Scientist: The target is the sensor protein CitS from Halalkalibacterium halodurans: AQTHEFSNKLNTISGFLQLGKIDEAVDFIQKERKIQQEWIHFFIERVNDPTVSAVLLGKISQAQELGIDVDIDPSSQLLTPLQERQQELLVTMIGNLLENAFDALLASGIENKKIYISFTDMGDDFIFEVEDNGPGIPPQLMESIFEEGFSTKEGTHRGFGLALVKKAVHELGGAIFLEEGELGGACFVLTIPKHE

The starting antibody Fv, numbered sequentially along each chain, is: VH: EVQLVESGGGLVQPGGSLRLSCAASGFTFSIYYIHWVRQAPGKGLEWVAHISPSHGHTRYADSVKGRFTISADTSKNTAYLQMNSLRAEDTAVYYCARGGHHQPFDSWGQGTLVTVSS VL: DIQMTQSPSSLSASVGDRVTITCRASQSIYSYVAWYQQKPGKAPKLLIIAASKLESGVPSRFSGSRSGTDFTLTISSLQPEDFATYYCQQHSSWPRTFGQGTKVEIK

In silico complex, binder last:
Amino acid sequence: AQTHEFSNKLNTISGFLQLGKIDEAVDFIQKERKIQQEWIHFFIERVNDPTVSAVLLGKISQAQELGIDVDIDPSSQLLTPLQERQQELLVTMIGNLLENAFDALLASGIENKKIYISFTDMGDDFIFEVEDNGPGIPPQLMESIFEEGFSTKEGTHRGFGLALVKKAVHELGGAIFLEEGELGGACFVLTIPKHE
Amino acid sequence: EVQLVESGGGLVQPGGSLRLSCAASGFTFSIYYIHWVRQAPGKGLEWVAHISPSHGHTRYADSVKGRFTISADTSKNTAYLQMNSLRAEDTAVYYCARGGHHQPFDSWGQGTLVTVSS
Amino acid sequence: DIQMTQSPSSLSASVGDRVTITCRASQSIYSYVAWYQQKPGKAPKLLIIAASKLESGVPSRFSGSRSGTDFTLTISSLQPEDFATYYCQQHSSWPRTFGQGTKVEIK
């Protein structure tokens, strides 16, 4: 089955070829293959769940198209097997946290947009962190950002993802919270007990 | 074999400066955080600063923020701690250690003594 | 910052004794506690990570456990080489913080 991201890449290659831009098509293919190979090597060593790997790879590709630089802490690991429900909800939470970071960065006007991801399975909990170098979250908003329908002053309704994340993580007996990030933006931390 | 070797300690007057070095070998330098941890005479351990050489991220303890600067040179597998505006309370053995984001300090150097005294 | 309150500050024991050292975190740190051993004039040595995982090469007489925010290091049968100072350290959040240490001395 094709993903939306795969189809977009094929359309890009096709567009270059239709415009007679052969060198640009070749450059695009070579860059994409190198990026895929480097990340695939990382995920083979550090992530023992193909579904989580696929979500992360897909979001990294999406970030690249948006001009957002994504780094994953090289000491990250997820080698402990996930239960089926943990996998389903974690994939949803990772996706929503990254989309939230994309939205914050795209709205910010910051030139060097950056996301930092860290995760570990060392202890009795899985920990997953997503940090951006965006504007951060004012302390007075920290509780309300997880409420369904939360939006900015201008009434946008982009806040449903964090409410979904909070609901999903609580179903797994875990928690989500916000820390001050090294990059100056928001740092969302998920904790999920390995055992119910 | 993982090794971390500190150098650059010594006696310095208050308000002075000193630069510590941590030479690393036996592991891939760029994929670990490099930390400085200090221990005042007869006291416990205090984390001071770290750098992620692959990402360039740094953090500092509040007690040293604005006075100390951590850096790394990946071509030499070496981390540095530039210590400015030194105070008597900075007197300690300074250890270099490696770790990861959610990982403890699994390898330590032997330490270098910094004494700040008139 | 997360405070790690370690007790006792010192204890006297004989070879063969069971020794227990405790550490309490000021807030939840899940299982992310490490224990270190430090002998005079030497760097600390990592013994336990994630509350209970023994580092490679560490004797099986060392063990760690967690109950909520309380963490315990146990030496089941103290050996002559175990007389040292022991530190707990949380590795959940920044800054990393240590307990004040427990000196284990010969009775």

Colleague: Every structure and binding outcome here comes from a prediction, not a measurement.

Scientist: Assuming the heavy H102->Q mutant were built, would it beat the starting design at binding?

Colleague: Probably not; it is predicted to fall short. Heavy H102, in CDR-H3, rests against target T120 and I127 and hydrogen-bonds to target E129. Glutamine can't be placed reliably, so I can only infer that the ring's packing is missed.

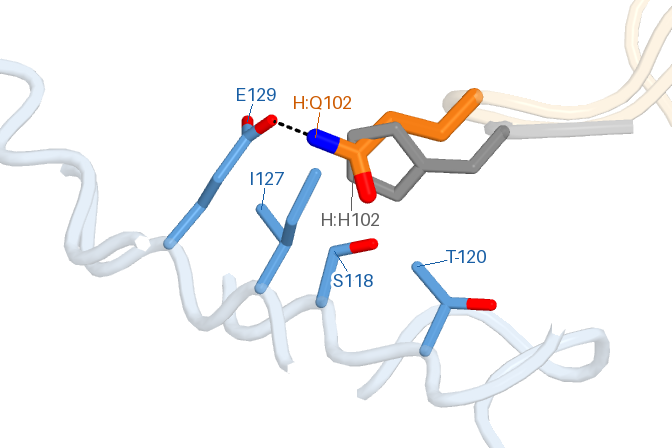
Heavy H102->Q, with the old side chain in gray, the new one in orange, and target S118, T120, I127 and E129 in blue. Dashes in these pictures mark polar contacts in a single prediction; the text follows the consensus of the predictions, so the two can differ.

Scientist: How should heavy H102->K rank against the running best?

Colleague: Far below it in predicted binding. Lysine might seem a natural partner for target E129, but a positive charge alone appears insufficient. There is no dependable structure to show why.

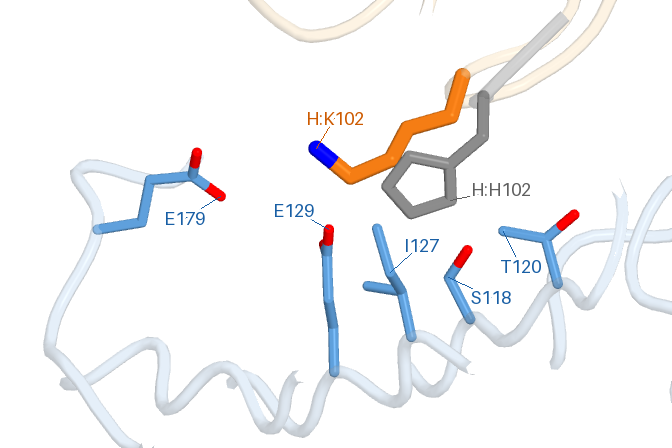
Heavy H102->K with target T120, I127, E129 and E179.

Scientist: Is complex formation favoured or disfavoured by heavy H102->R?

Colleague: Favoured, by prediction, making this the running best. Arginine exchanges histidine's contacts for salt bridges to target E129 and E179. Its broad guanidinium group probably spans these carboxylates in a way lysine cannot. The gain comes despite light-chain contacts lost along target G123 to D125, and light K53 approaching the like-charged target K194.

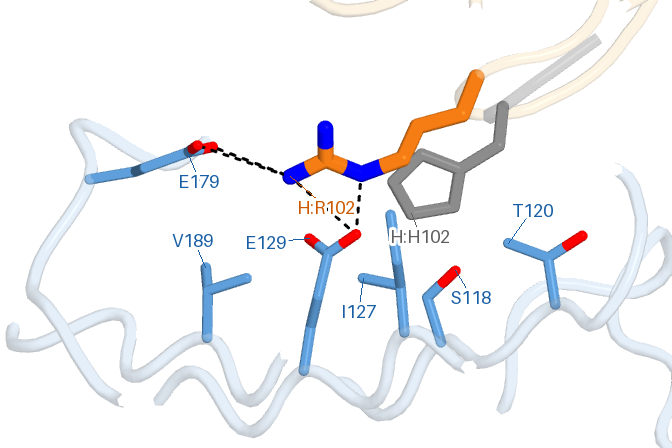
Heavy H102->R with target T120, I127, E129 and E179.

Scientist: Is binding preserved, improved or reduced following light A50->T?

Colleague: Sharply reduced, in the prediction. Light A50, in CDR-L2, sits against target M122. The mutant's pose is uncertain, but a branched, more polar threonine may fit poorly so close to that methionine.

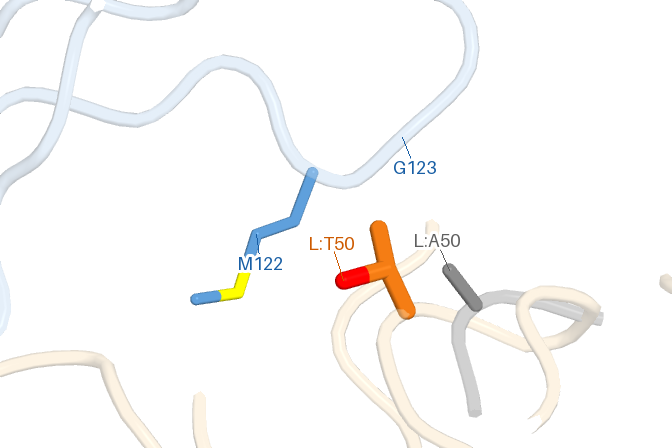
Light A50->T with target M122 and G123.

Scientist: Does heavy H101->Y + light I49->M cost us anything in binding?

Colleague: No, it is predicted to gain, and both mutations carry forward. At heavy 101, tyrosine keeps histidine's hydrogen bond to target E129 and the backbone bond to target S75. Its larger ring leaves target D73 and extends along the target strand from S118 to F119 and T120. Light 49, in the framework, touches target M122 as either residue.

Elsewhere, heavy R102 gains contact with target T120, while heavy Y33 loses its bond to target Y116. Broader aromatic packing is a plausible reason for the gain, but the two mutations can't be credited separately.

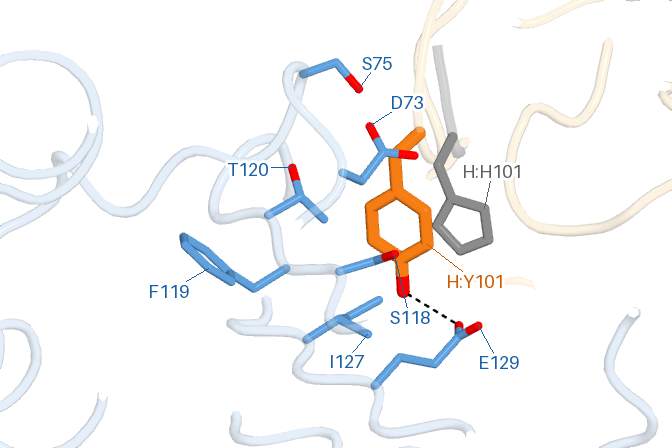
Heavy H101->Y with target S75, S118, F119, T120 and E129.

Scientist: If the light H91->S mutant were built, would it beat the running best?

Colleague: Probably not; its computed binding falls far short. Light H91, in CDR-L3, only grazes target M122, and the mutant has no trustworthy pose, so the contacts don't explain the drop. Perhaps histidine supports the neighbouring loops.

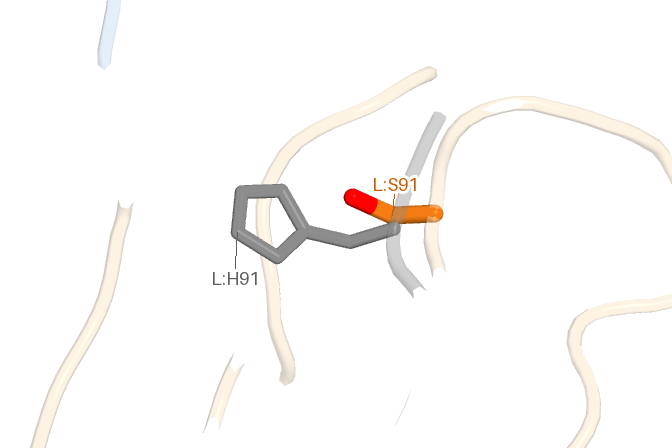
Light H91->S, with the old binder laid onto the new pose and no target residue near enough to draw.

Scientist: Where should heavy Y33->H + heavy H57->Y rank against the running best?

Colleague: Above it in predicted binding, so both are kept. In CDR-H1, the smaller histidine at heavy 33 still hydrogen-bonds to target D73, with less packing. In CDR-H2, heavy H57 has no steady partner, whereas tyrosine lies against target Y116, E182 and L183. Its larger ring may suit that partly hydrophobic patch, though either mutation could contribute.

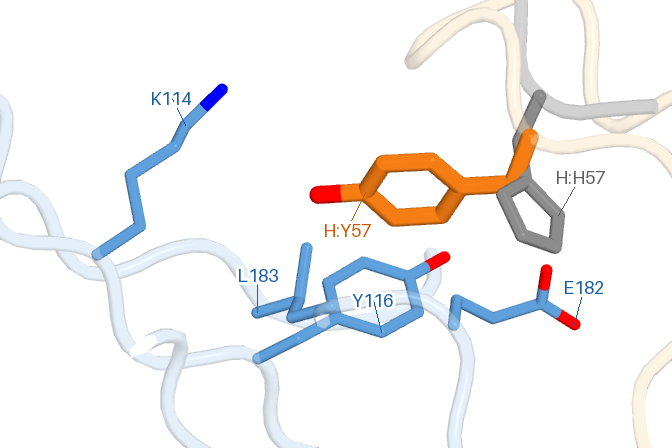
Heavy H57->Y with target Y116, E182 and L183.

Scientist: Does heavy R59->H favour or disfavour the complex?

Colleague: It is predicted to disfavour it strongly. Heavy R59, in CDR-H2, leans on target E182 and forms a salt bridge with it. The mutant's geometry is unresolved, but histidine is shorter and mostly neutral, so it probably can't replace that pairing.

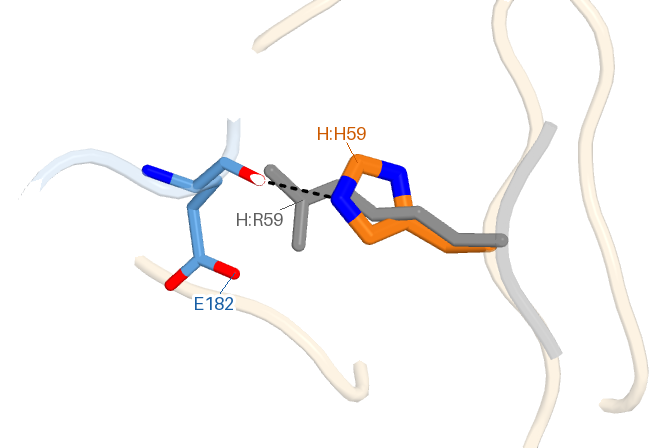
Heavy R59->H with target E182, the old binder laid onto the new pose.

Scientist: Is binding preserved, improved or reduced after heavy H33->Y + heavy Y101->N?

Colleague: Reduced, according to the prediction. The restored tyrosine at heavy 33 bonds to target Y116 instead of D73. Asparagine at heavy 101 hydrogen-bonds to target S118 and E129 but gives up the ring's packing. Target S75 also loses its bonds to heavy 31, 101 and 103. The new polar contacts seem not to cover these losses, though neither mutation can be blamed alone.

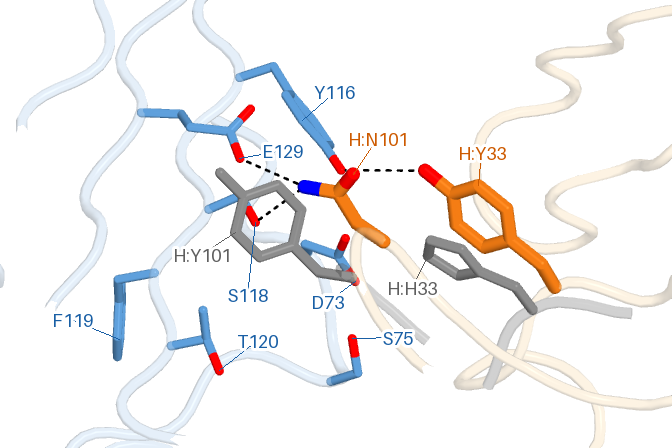
Heavy H33->Y + heavy Y101->N with target D73, S75, Y116, S118 and E129.

Scientist: Is there any binding cost to heavy H50->Q + heavy Y101->A?

Colleague: Yes, a large predicted loss. Heavy 50, in CDR-H2, has no stable target contact as either residue. Alanine at heavy 101 loses the strand contacts and meets target D73 and Y116 instead. The binder shifts, bringing CDR-H1 against target E38 and breaking the bond between heavy H33 and target D73. Removing the ring may unseat the interface, but heavy Q50 could also play a part.

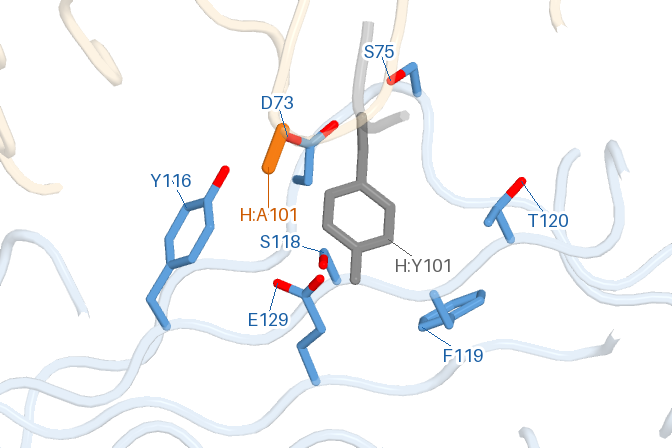
Heavy Y101->A with target D73, Y116, S118, F119, T120 and E129.

Scientist: Would a heavy H50->R + light S92->Y mutant beat the running best?

Colleague: Most likely, yes, on the prediction, and both carry forward. Neither old residue engages the target steadily. Heavy R50 now joins heavy R59 in pairing with target E182, while light Y92, in CDR-L3, covers the hydrophobic target I127. Heavy S54, heavy Y101 and light Y30 also pick up contacts with target P74, I127 and D125, respectively. The longer side chains seem to reach partners the old ones miss, though their shares of the gain are unknown.

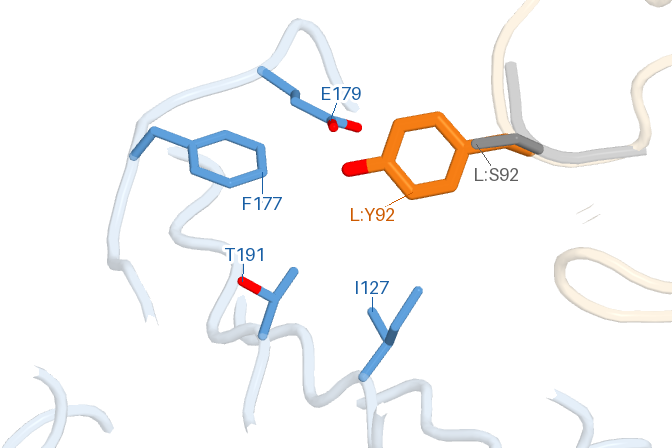
Light S92->Y with target I127, F177, E179 and T191.

Scientist: How should heavy P104->F rank against the running best?

Colleague: Below it in modelled binding. Both residues at this CDR-H3 position touch target M122. With phenylalanine, light M49 loses that methionine and light Y32 gains it. Heavy H55 gains a bond to the target I72 backbone, but heavy S54 and Y101 part from target P74 and I127. The contacts are mixed; perhaps the compact, rigid proline holds the loop in a better shape.

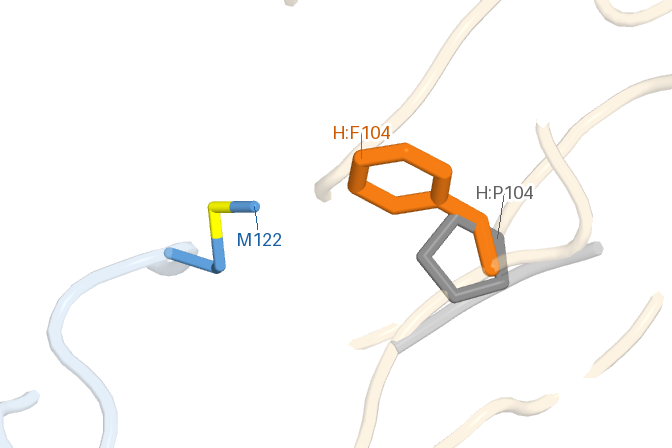
Heavy P104->F with target M122.

Scientist: Is complex formation favoured or disfavoured by heavy Y57->F + light Y30->Q?

Colleague: Neither; it is predicted to be about the same, so the running best stays. Phenylalanine keeps the contacts with target Y116, E182 and L183, suggesting the hydroxyl matters little. In CDR-L1, glutamine still touches target D125 and T191 but lacks the hydrogen bond to the latter. A salt bridge from light R66 to target D124 may offset that, along with the contacts lost between heavy Y101 and target I127 and between light Y32 and target D125.

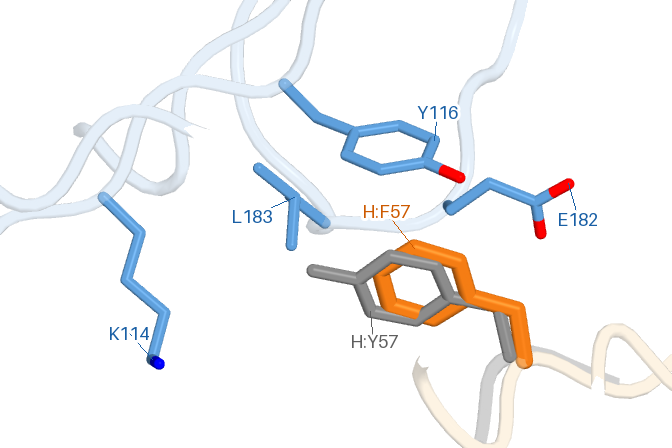
Heavy Y57->F with target Y116, E182 and L183.

Scientist: Is binding preserved, improved or reduced following light Y32->F?

Colleague: Roughly preserved, as computed, leaving the running best unchanged. This CDR-L1 ring still lies on target T120, G123 and I127, but without its hydroxyl it no longer bonds to the target backbone at G123 and D125. Light Y92 also leaves target I127, while light R66 pairs with target D124, possibly compensating.

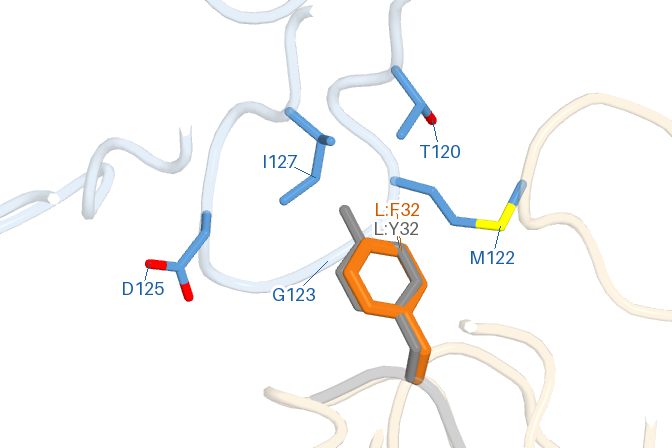
Light Y32->F with target T120, G123, D125 and I127.

Scientist: Which design comes out best overall?

Colleague: The one carrying heavy Y33->H + H50->R + H57->Y + H101->Y + H102->R and light I49->M + S92->Y. It has a confidently modelled interface and is predicted to bind far better than the start: VH: EVQLVESGGGLVQPGGSLRLSCAASGFTFSIYHIHWVRQAPGKGLEWVARISPSHGYTRYADSVKGRFTISADTSKNTAYLQMNSLRAEDTAVYYCARGGYRQPFDSWGQGTLVTVSS VL: DIQMTQSPSSLSASVGDRVTITCRASQSIYSYVAWYQQKPGKAPKLLIMAASKLESGVPSRFSGSRSGTDFTLTISSLQPEDFATYYCQQHYSWPRTFGQGTKVEIK

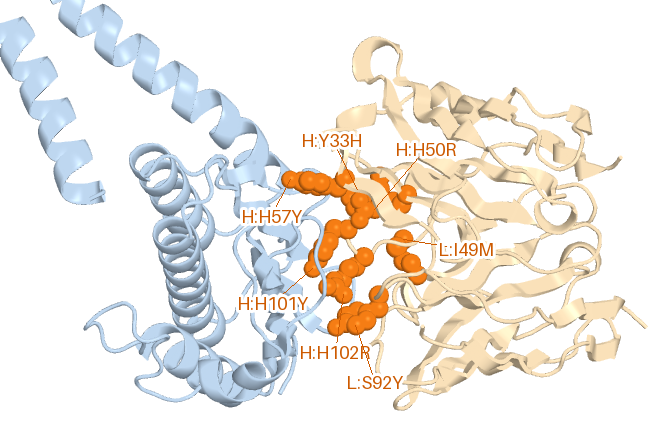
The whole final complex, with the target in pale blue, the binder in pale orange, and side chains that differ from the start as orange spheres.

Scientist: So what does this target want from a binder?

Colleague: The predictions favour arginines facing its glutamates: heavy 102 for target E129 and E179, and heavy 50 and 59 for target E182. They also favour aromatic rings: heavy 101 along target S118 to T120, heavy 57 by target Y116 and L183, and light 32 and 92 on target I127. Phenylalanine appears adequate at heavy 57 and light 32. Heavy H33 supplies a hydrogen bond to target D73. Several of these preferences rest on paired mutations and are less certain individually.

Around target M122, the predictions favour keeping the small light A50, the compact heavy P104 and light H91, slight as its contact is. They argue against glutamine or lysine at heavy 102, histidine at heavy 59 and, probably, small side chains at heavy 101.